# Fitting a helical minibinder to a DUF1659 protein

How can a binder cover hydrophobic side chains while accommodating the polar and acidic groups beside them? That is the problem posed by this target, a DUF1659 domain-containing protein from Bacillaceae, whose site spans strands, a loop and a helix. All structures here are computed rather than measured, and each effect reflects how a structure prediction model rates the interface.

Target: MAVTNKLDTNIRLVYEAGQDEDGKMIVKRKSYNNVNIDATADDIFSAAQALASLCSLPLFTIERNDVTEIIE

Starting binder, 87 residues: GEEDEDEEDKLLNFVFVHLIDAMMYLKKNYKKKMSKEEIIEEFKKFIVEKVKKSGGDGKKVKELLDEAGSDMYDPLVENVEKAKKED

Modelled complex:
Amino acid sequence: MAVTNKLDTNIRLVYEAGQDEDGKMIVKRKSYNNVNIDATADDIFSAAQALASLCSLPLFTIERNDVTEIIE
Amino acid sequence: GEEDEDEEDKLLNFVFVHLIDAMMYLKKNYKKKMSKEEIIEEFKKFIVEKVKKSGGDGKKVKELLDEAGSDMYDPLVENVEKAKKED
């Protein structure tokens, strides 16, 4: 029987960085690696707000990416 | 020269990771009588110690954390204080 193991969590803070010539929002992403795999959305949100306060660009959204392995 | 931004990104990665770990730690070890200022000091202490242990620049992290204002700390304090709800 195969099982899954969560190996790593990456968080991206997505900032608004203006608009292109067509009026579409330009975004900038900053990635943060090796985040605690057990971190809750509340913990990530609070930490992201704290870190975003150091940036002049407004925070648009937060993305969570998990890496899992599948093994037997 | 241009590599200074890469070093700042690594520093902020350590800070982000350890802000999360600090919140998780303080919630488990929360003392009911901690003031906002005491919570902030525990965040700073936790993060500086973790960065130093990982071989990072603890002095630079401490300077960053000491210069940070309420906009940085308020969401962290509120997160920890939510665990008080059972009082």
């Amino acid at each position: 029987m195969a099982v899954t193991n969560k190996l790593d969590t990456n968080i991206r803070l997505v900032y608004e960085a203006g608009q292109d010539e067509d009026g579409k929002m330009i975004v900038k992403r900053k990635s943060y690696n090796n985040v605690n795999i057990d971190a809750t959305a509340d913990d990530i949100f609070s930490a992201a707000q704290a870190l975003a306060s150091l940036c002049s660009l407004p925070l648009f959204t937060i993305e969570r990416n998990d890496v899992t392995e599948i093994i037997e | 020269g241009e590599e200074d931004e890469d070093e700042e990104d690594k520093l902020l990665n350590f800070v982000f990771v350890h802000l999360i770990d600090a919140m998780m730690y303080l919630k488990k070890n929360y003392k009911k009588k901690m003031s906002k200022e005491e919570i902030i000091e525990e965040f700073k202490k936790f993060i500086v110690e973790k960065v130093k242990k990982s071989g990072g620049d603890g002095k630079k992290v401490k300077e960053l954390l000491d210069e940070a204002g309420s906009d940085m700390y308020d969401p962290l304090v509120e997160n920890v204080e939510k665990a008080k709800k059972e009082d």

Each trial makes several replacements in the working design, the best binder so far. Binder helices 1 and 4 face the target.

## Helix 1 along the target helix and loop

Q: What do E8M, N13H and M23I do? Binder Glu8 has no steady target contact, Asn13 meets target Tyr32 and the Asn33 backbone, and binder Met23 rests on target Asp43, Ser46 and Ala47.

A: Predicted binding is about unchanged, so the starting binder remains the working design. His13 keeps the backbone hydrogen bond and Ile23 gives up only target Ser46, suggesting that both are adequate substitutes.

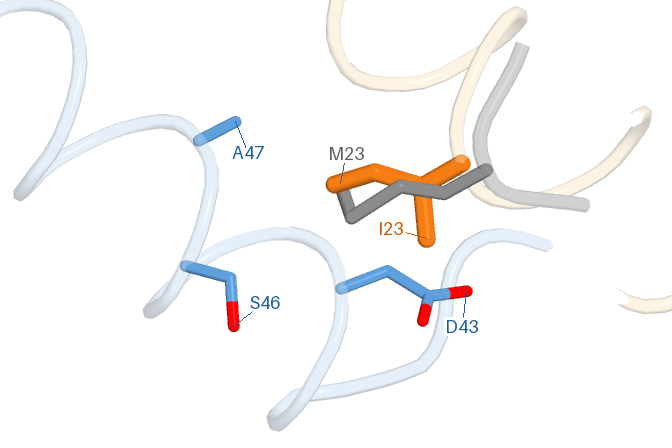
M23I beside target Asp43, Ser46 and Ala47, with the old side chain gray, the new one orange and target residues blue. These views use one predicted model apiece and draw its polar contacts as dashes; the text goes by what most predictions agree on, which may be fewer bonds.

Q: How about L19M, M23I, Y30M and M72A? Binder Leu19 grazes the target helix, Met23 lies against it, and Tyr30 has no lasting contact. Binder Met72 meets target Ala50, Ser53 and Leu54.

A: Modelled binding holds level. Met19 settles against target Ala47, Ala50 and Leu51, perhaps offsetting the packing lost with the short binder Ala72.

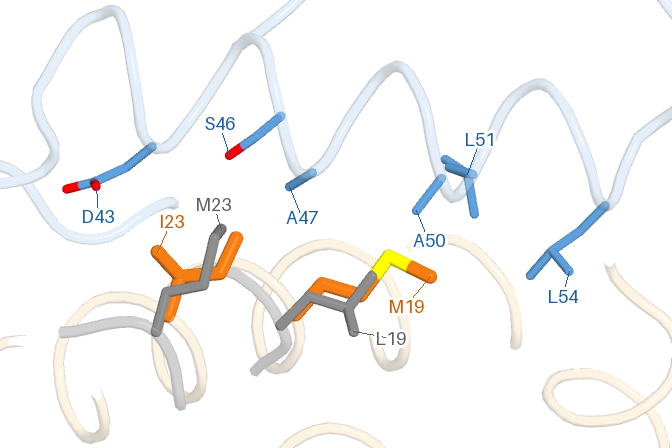
M23I and L19M along the target helix from Asp43 to Leu54.

Q: What follows from L19N, D21Y and P75T? Binder Leu19 skims target Ala47, Ala50 and Leu51, binder Asp21 hydrogen-bonds to target Asn36, and binder Pro75 contacts target Gln49 and Ala50.

A: This set is predicted to diminish binding sharply. The binder cannot be placed reliably, so contacts cannot explain the loss.

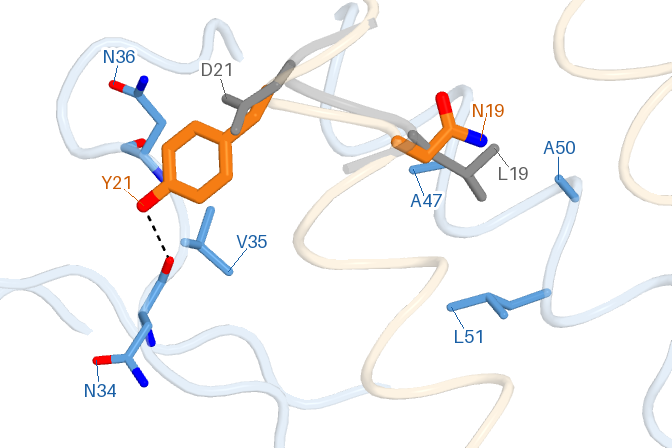
D21Y and L19N near target Asn36, Ala47, Ala50 and Leu51.

Q: What about V17T, I20M, D21N and K82T? Binder Val17 touches target Val35, and binder Ile20 covers target Asp43, Ile44 and Ala47. Binder Asp21 and Lys82 pair with target Asn36 and Asp42, respectively.

A: Computed binding is greatly diminished. Met20 still finds hydrophobic partners, but Thr17 loses its contact, Asn21 its hydrogen bond and Thr82 the salt bridge. These losses may add up.

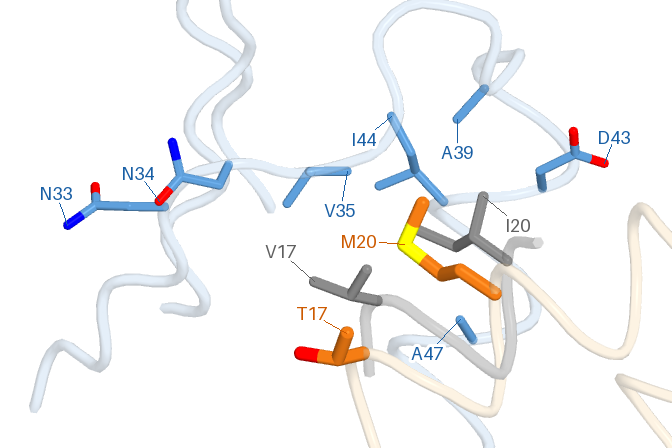
I20M and V17T near target Val35, Ile44 and Ala47.

## The polar rim

Q: How do V17Q, M24G, P75L and N79T fare? Binder Val17 and Met24 lie on the target loop, Pro75 lies on the target helix, and binder Asn79 hydrogen-bonds to target Asp42, Asp43 and Ser46.

A: They are predicted to diminish binding severely. Leu75 and Thr79 still reach the target helix, but Gln17 and Gly24 let go of the loop, a plausible cost.

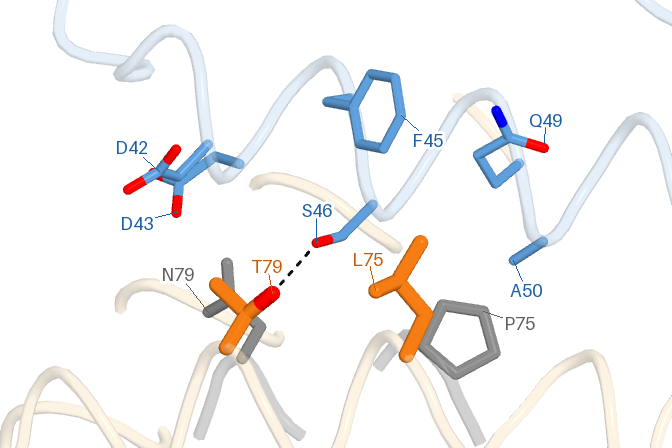
N79T and P75L facing target Asp42, Phe45, Ser46 and Gln49.

Q: What happens with D9E, N13Q, N79P and D87N? Binder Asp9 forms a salt bridge with target Lys30, binder Asn13 and Asn79 supply hydrogen bonds, and Asp87 has no stable partner.

A: Little changes in predicted binding. Gln13 keeps the bond to target Asn33, while binder Glu9 loses the salt bridge and Pro79 only brushes target Ser46. The lost polar links appear dispensable here.

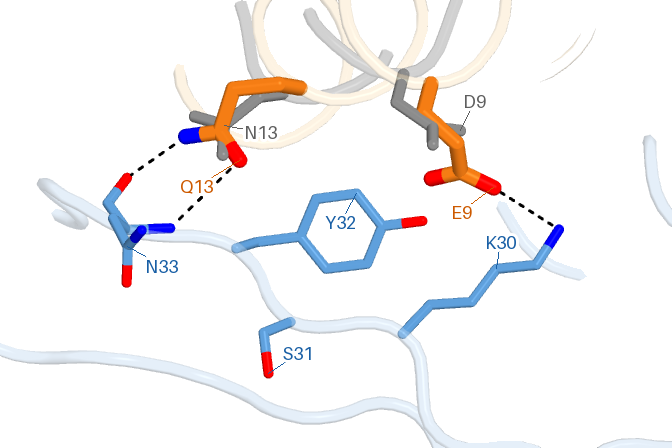
N13Q and D9E along target Lys30 to Asn33.

## The pocket between strands and helix

Q: What do L12G, F16L and M24Y do? Binder Phe16 sits among target Ile11, Leu13, Tyr32, Val35, Ala47, Ala48 and Leu51. Binder Leu12 skirts this pocket, and Met24 covers target Asn36, Asp38 and Ala39.

A: Expected binding is much diminished. Leu16 reaches only target Ile11, Tyr32 and Leu51, binder Gly12 stays marginal, and Tyr24 leaves the loop. An underfilled pocket probably contributes.

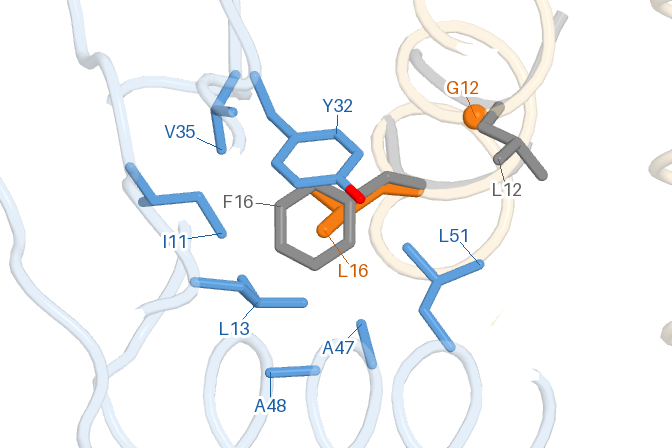
F16L and L12G near target Ile11, Tyr32 and Leu51.

Q: And N13T, F16Y, P75S and L76A? Binder Asn13 bonds to the target strand, Phe16 occupies the pocket, and Pro75 and Leu76 both touch target Ala50.

A: Together they are predicted to diminish binding strongly. Tyr16 hydrogen-bonds to the target Ile44 backbone, but binder Thr13 loses its bond, and Ser75 and Ala76 lose packing. The new bond may not repay the cost of burying a hydroxyl.

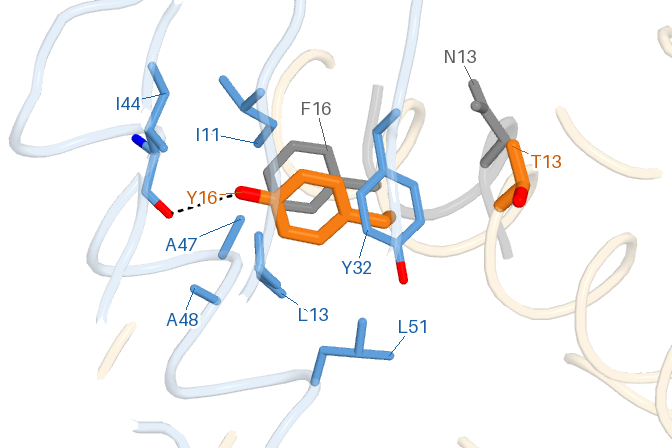
F16Y and N13T near target Tyr32, Ile44 and Leu51.

Q: What comes of F16I, M72L, L76S and N79R? Binder Phe16 fills the pocket, Met72 and Leu76 meet target Ala50, and binder Asn79 bonds to the target's acidic rim.

A: Modelled binding is heavily diminished. No trustworthy arrangement of the complex emerges, leaving the cause open.

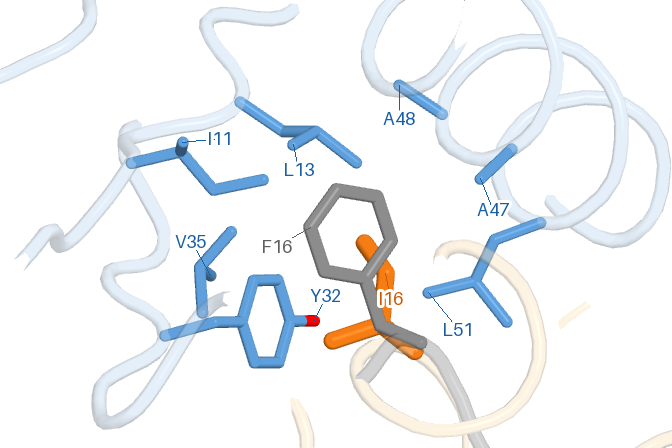
F16I among target Ile11, Leu13, Tyr32 and Leu51.

## Around the pocket and along the target helix

Q: What is the effect of L19M, D21N and D71K? Binder Leu19 and Asp71 lightly touch the target helix, and binder Asp21 bonds to target Asn36.

A: This combination is predicted to boost binding and becomes the working design. Met19 rests on target Ala50, binder Asn21 keeps the hydrogen bond, and Lys71 grazes target Ser53. Shedding negative charge may suit this acidic site, although no replacement is tested alone.

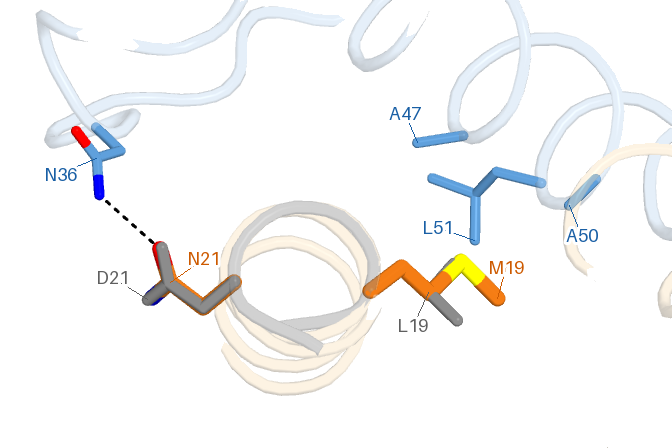
L19M and D21N beside target Asn36, Ala47, Ala50 and Leu51.

Q: How about N13I, M24N, K71N and P75H? Binder Asn13 bonds to the target strand, and Met24 covers the loop. Binder Lys71 is near target Ser53, and binder Pro75 meets target Ser46 and Gln49.

A: The prediction is for greatly diminished binding. His75 retains contact, but Ile13 cannot form a side-chain hydrogen bond and Asn24 hardly reaches the loop. Weakening both edges may be responsible.

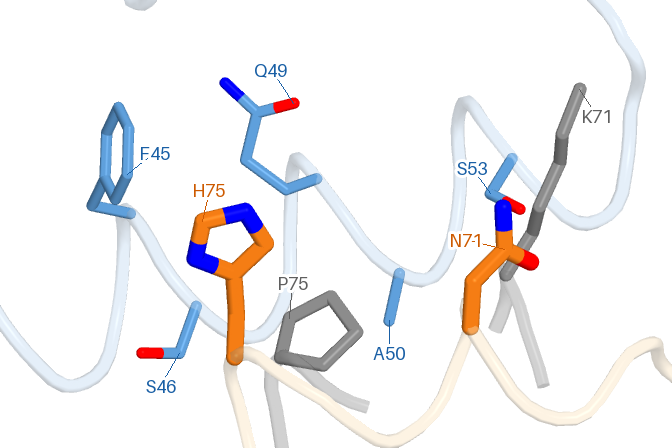
P75H and K71N facing target Ser46, Gln49 and Ser53.

Q: What do L12M, F16Y, M23R and L64I bring? Binder Leu12 borders the pocket holding Phe16, Met23 lies on the target helix, and binder Leu64 touches target Leu54.

A: They are predicted to diminish binding steeply. Arg23 gains a salt bridge to target Asp43, while binder Met12 and Ile64 make only glancing contact. Tyr16 again bonds to the target Ile44 backbone, so its hydroxyl is again a suspect.

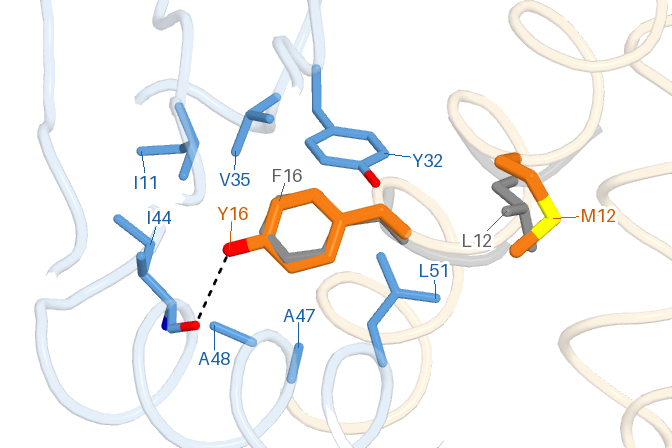
F16Y and L12M near target Tyr32, Ile44 and Leu51.

Q: What happens with E3L, L12M, F14L and E86A? Binder Leu12 brushes target Tyr32 and Leu51, while binder Glu3, Phe14 and Glu86 have no steady target contact.

A: A boost in binding is predicted, and all four join the working design. Met12 stays peripheral, and binder Met19 now reaches target Leu51. The contacts explain little, though removing more negative charge might help.

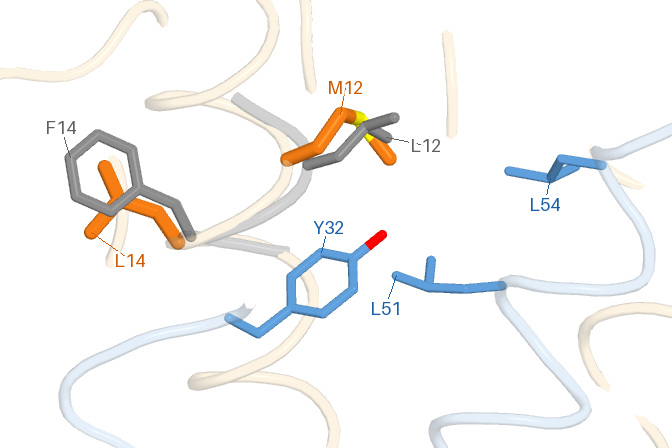
L12M and F14L with target Tyr32, Leu51 and Leu54.

## The acidic patch and its neighbours

Q: How do I20K, K71T and N79Q fare? Binder Ile20 covers target Asp43, Ile44 and Ala47, binder Lys71 skims target Ser53, and binder Asn79 bonds to the acidic rim.

A: Computed binding is drastically diminished, and the binder's placement is uncertain. Forcing a charged lysine against hydrophobic surface is a possible cause.

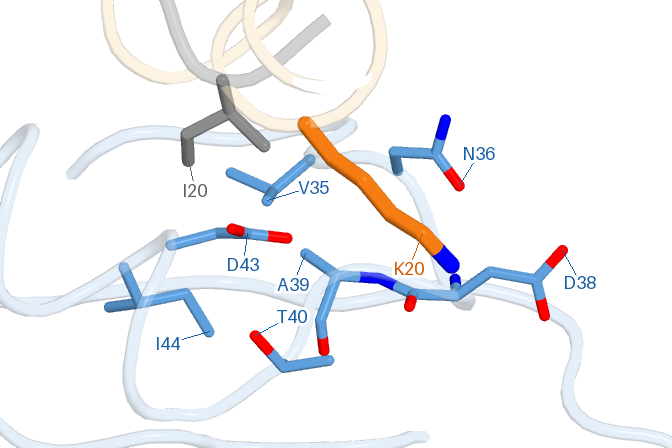
I20K, with the variant laid onto the earlier design's pose, near target Val35, Asp43 and Ile44.

Q: What about H18Y, M24R and M72V? Binder His18 lacks a steady partner, Met24 covers the target loop, and Met72 touches target Ala50 and Leu54.

A: Predicted binding stays much the same, and the working design stands. Tyr18 remains uninvolved, and Val72 keeps both contacts. Arg24 lies along the loop and bonds to the target Asp38 backbone, suggesting that a long, flexible chain suits this spot.

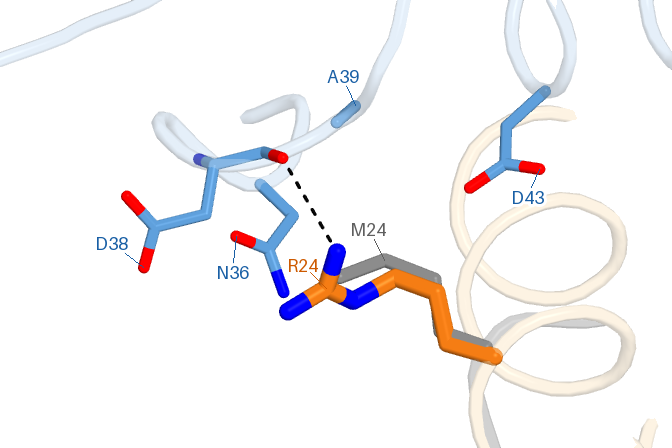
M24R beside target Asn36, Asp38, Ala39 and Asp43.

Q: What follows from M12H, M19F, K27R and N79Q? Binder Met12 borders the pocket, and Met19 meets target Ala50 and Leu51. Binder Lys27 and Asn79 both engage target Asp43.

A: The set is predicted to diminish binding sharply. Arg27 keeps the salt bridge, Gln79 loses its hydrogen bonds, and His12 contacts target Leu51 as binder Phe19 leaves it. The rigid rings may fit less well than methionines.

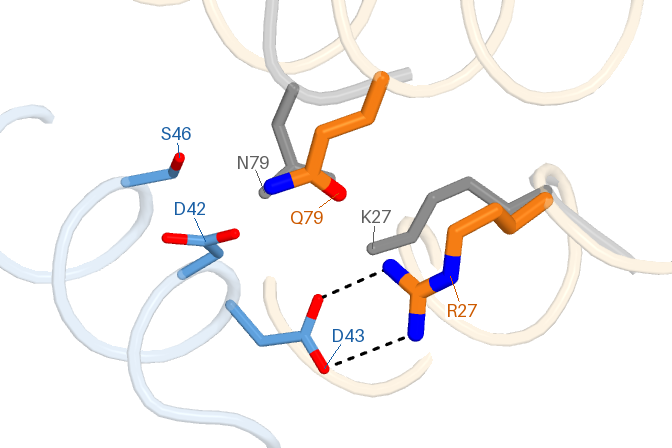
N79Q and K27R facing target Asp42, Asp43 and Ser46.

## Across the whole face

Q: What do D9Q, F16L, I20A and N79S do? Binder Asp9 pairs with target Lys30, binder Phe16 and Ile20 pack centrally, and Asn79 bonds to the rim.

A: Modelled binding is diminished. Gln9 and Ser79 hydrogen-bond to target Ser31 and Ser46, respectively, but binder Leu16 and Ala20 cover less hydrophobic surface, the likelier cause.

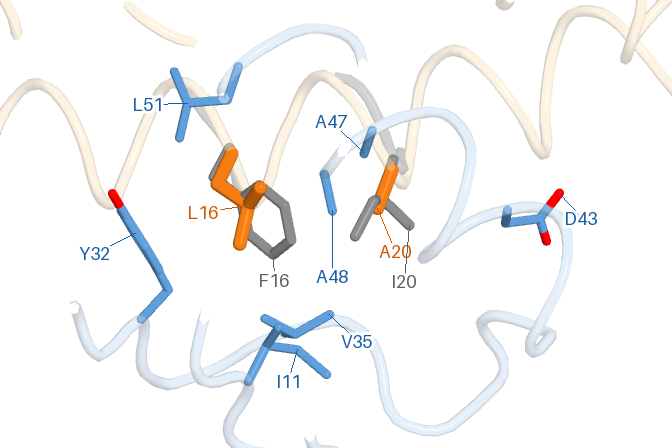
F16L and I20A near target Tyr32, Val35, Ala47 and Leu51.

Q: And M12L, N13H, K71E and M72A? Binder Met12 and Lys71 make faint contact, Asn13 bonds to target Asn33, and binder Met72 covers target Ala50 and Leu54.

A: These are predicted to diminish binding. Leu12 reaches target Cys55 and binder His13 keeps its bond, but Glu71 and Ala72 lose contact. Since His13 and Ala72 appear in earlier neutral trials, the added negative charge or the loss of Met12 may matter more.

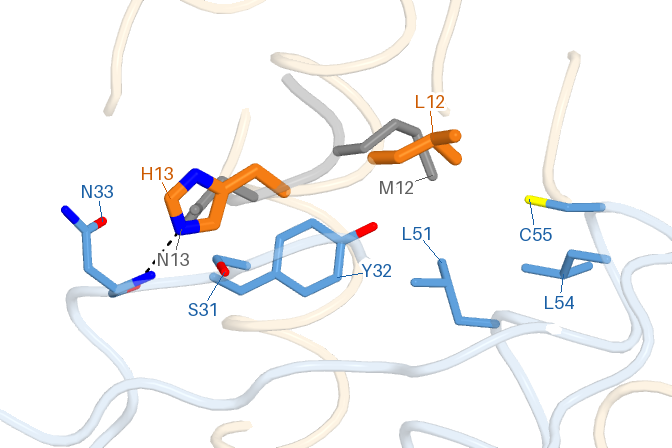
N13H and M12L near target Tyr32, Asn33 and Cys55.

Q: What comes of M23I, N79E and D87Q? Binder Met23 lies on the target helix, Asn79 bonds to its acidic end, and Asp87 has no regular contact.

A: Expected binding is essentially unchanged, so none is kept. Ile23 still meets target Asp43 and Ala47. Binder Glu79 sits near the like charges of target Asp42 and Asp43, which suggests a tolerant position.

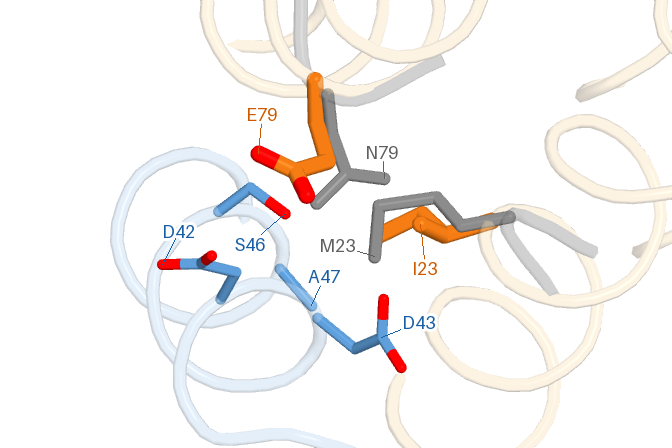
N79E and M23I beside target Asp42, Asp43, Ser46 and Ala47.

## What this target wants

The best design overall carries E3L, L12M, F14L, L19M, D21N, D71K and E86A, which together are predicted to boost binding greatly over the start.

Final binder: GELDEDEEDKLMNLVFVHMINAMMYLKKNYKKKMSKEEIIEEFKKFIVEKVKKSGGDGKKVKELLDEAGSKMYDPLVENVEKAKKAD

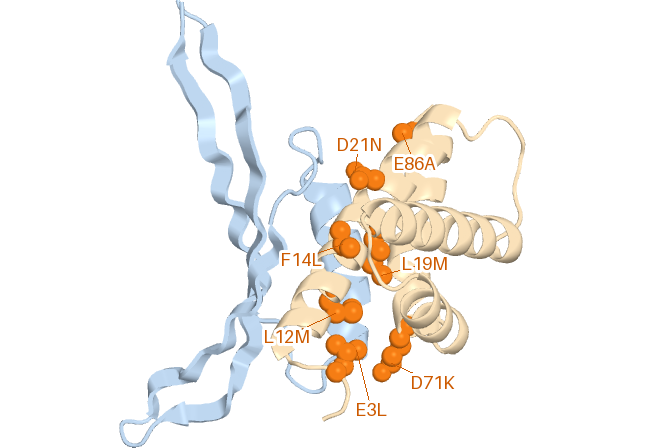
The final complex, with the target pale blue, the binder pale orange and side chains that differ from the start as orange spheres.

The predictions favor a hydrophobic centre, with binder Phe16 filling the pocket and Val17 and Ile20 beside it, plus Pro75 and Leu76 against the target helix. Every trial altering one of these diminishes predicted binding, although grouped replacements make individual roles an inference.

Around that centre, the favored binder has methionine at 12 and 19, a hydrogen-bonding side chain at 13 that reaches the target Asn33 backbone, a hydrophobic residue at 23 and a long, flexible one at 24. It keeps the Lys27 and Lys82 salt bridges to the target's acidic patch, while the hydrogen bonds of binder Asn79 seem negotiable. Both successful sets of replacements also make the binder less negative.

The predictions argue against shrinking binder Phe16 or giving it a hydroxyl, placing lysine at 20, and trading central packing for an extra polar bond.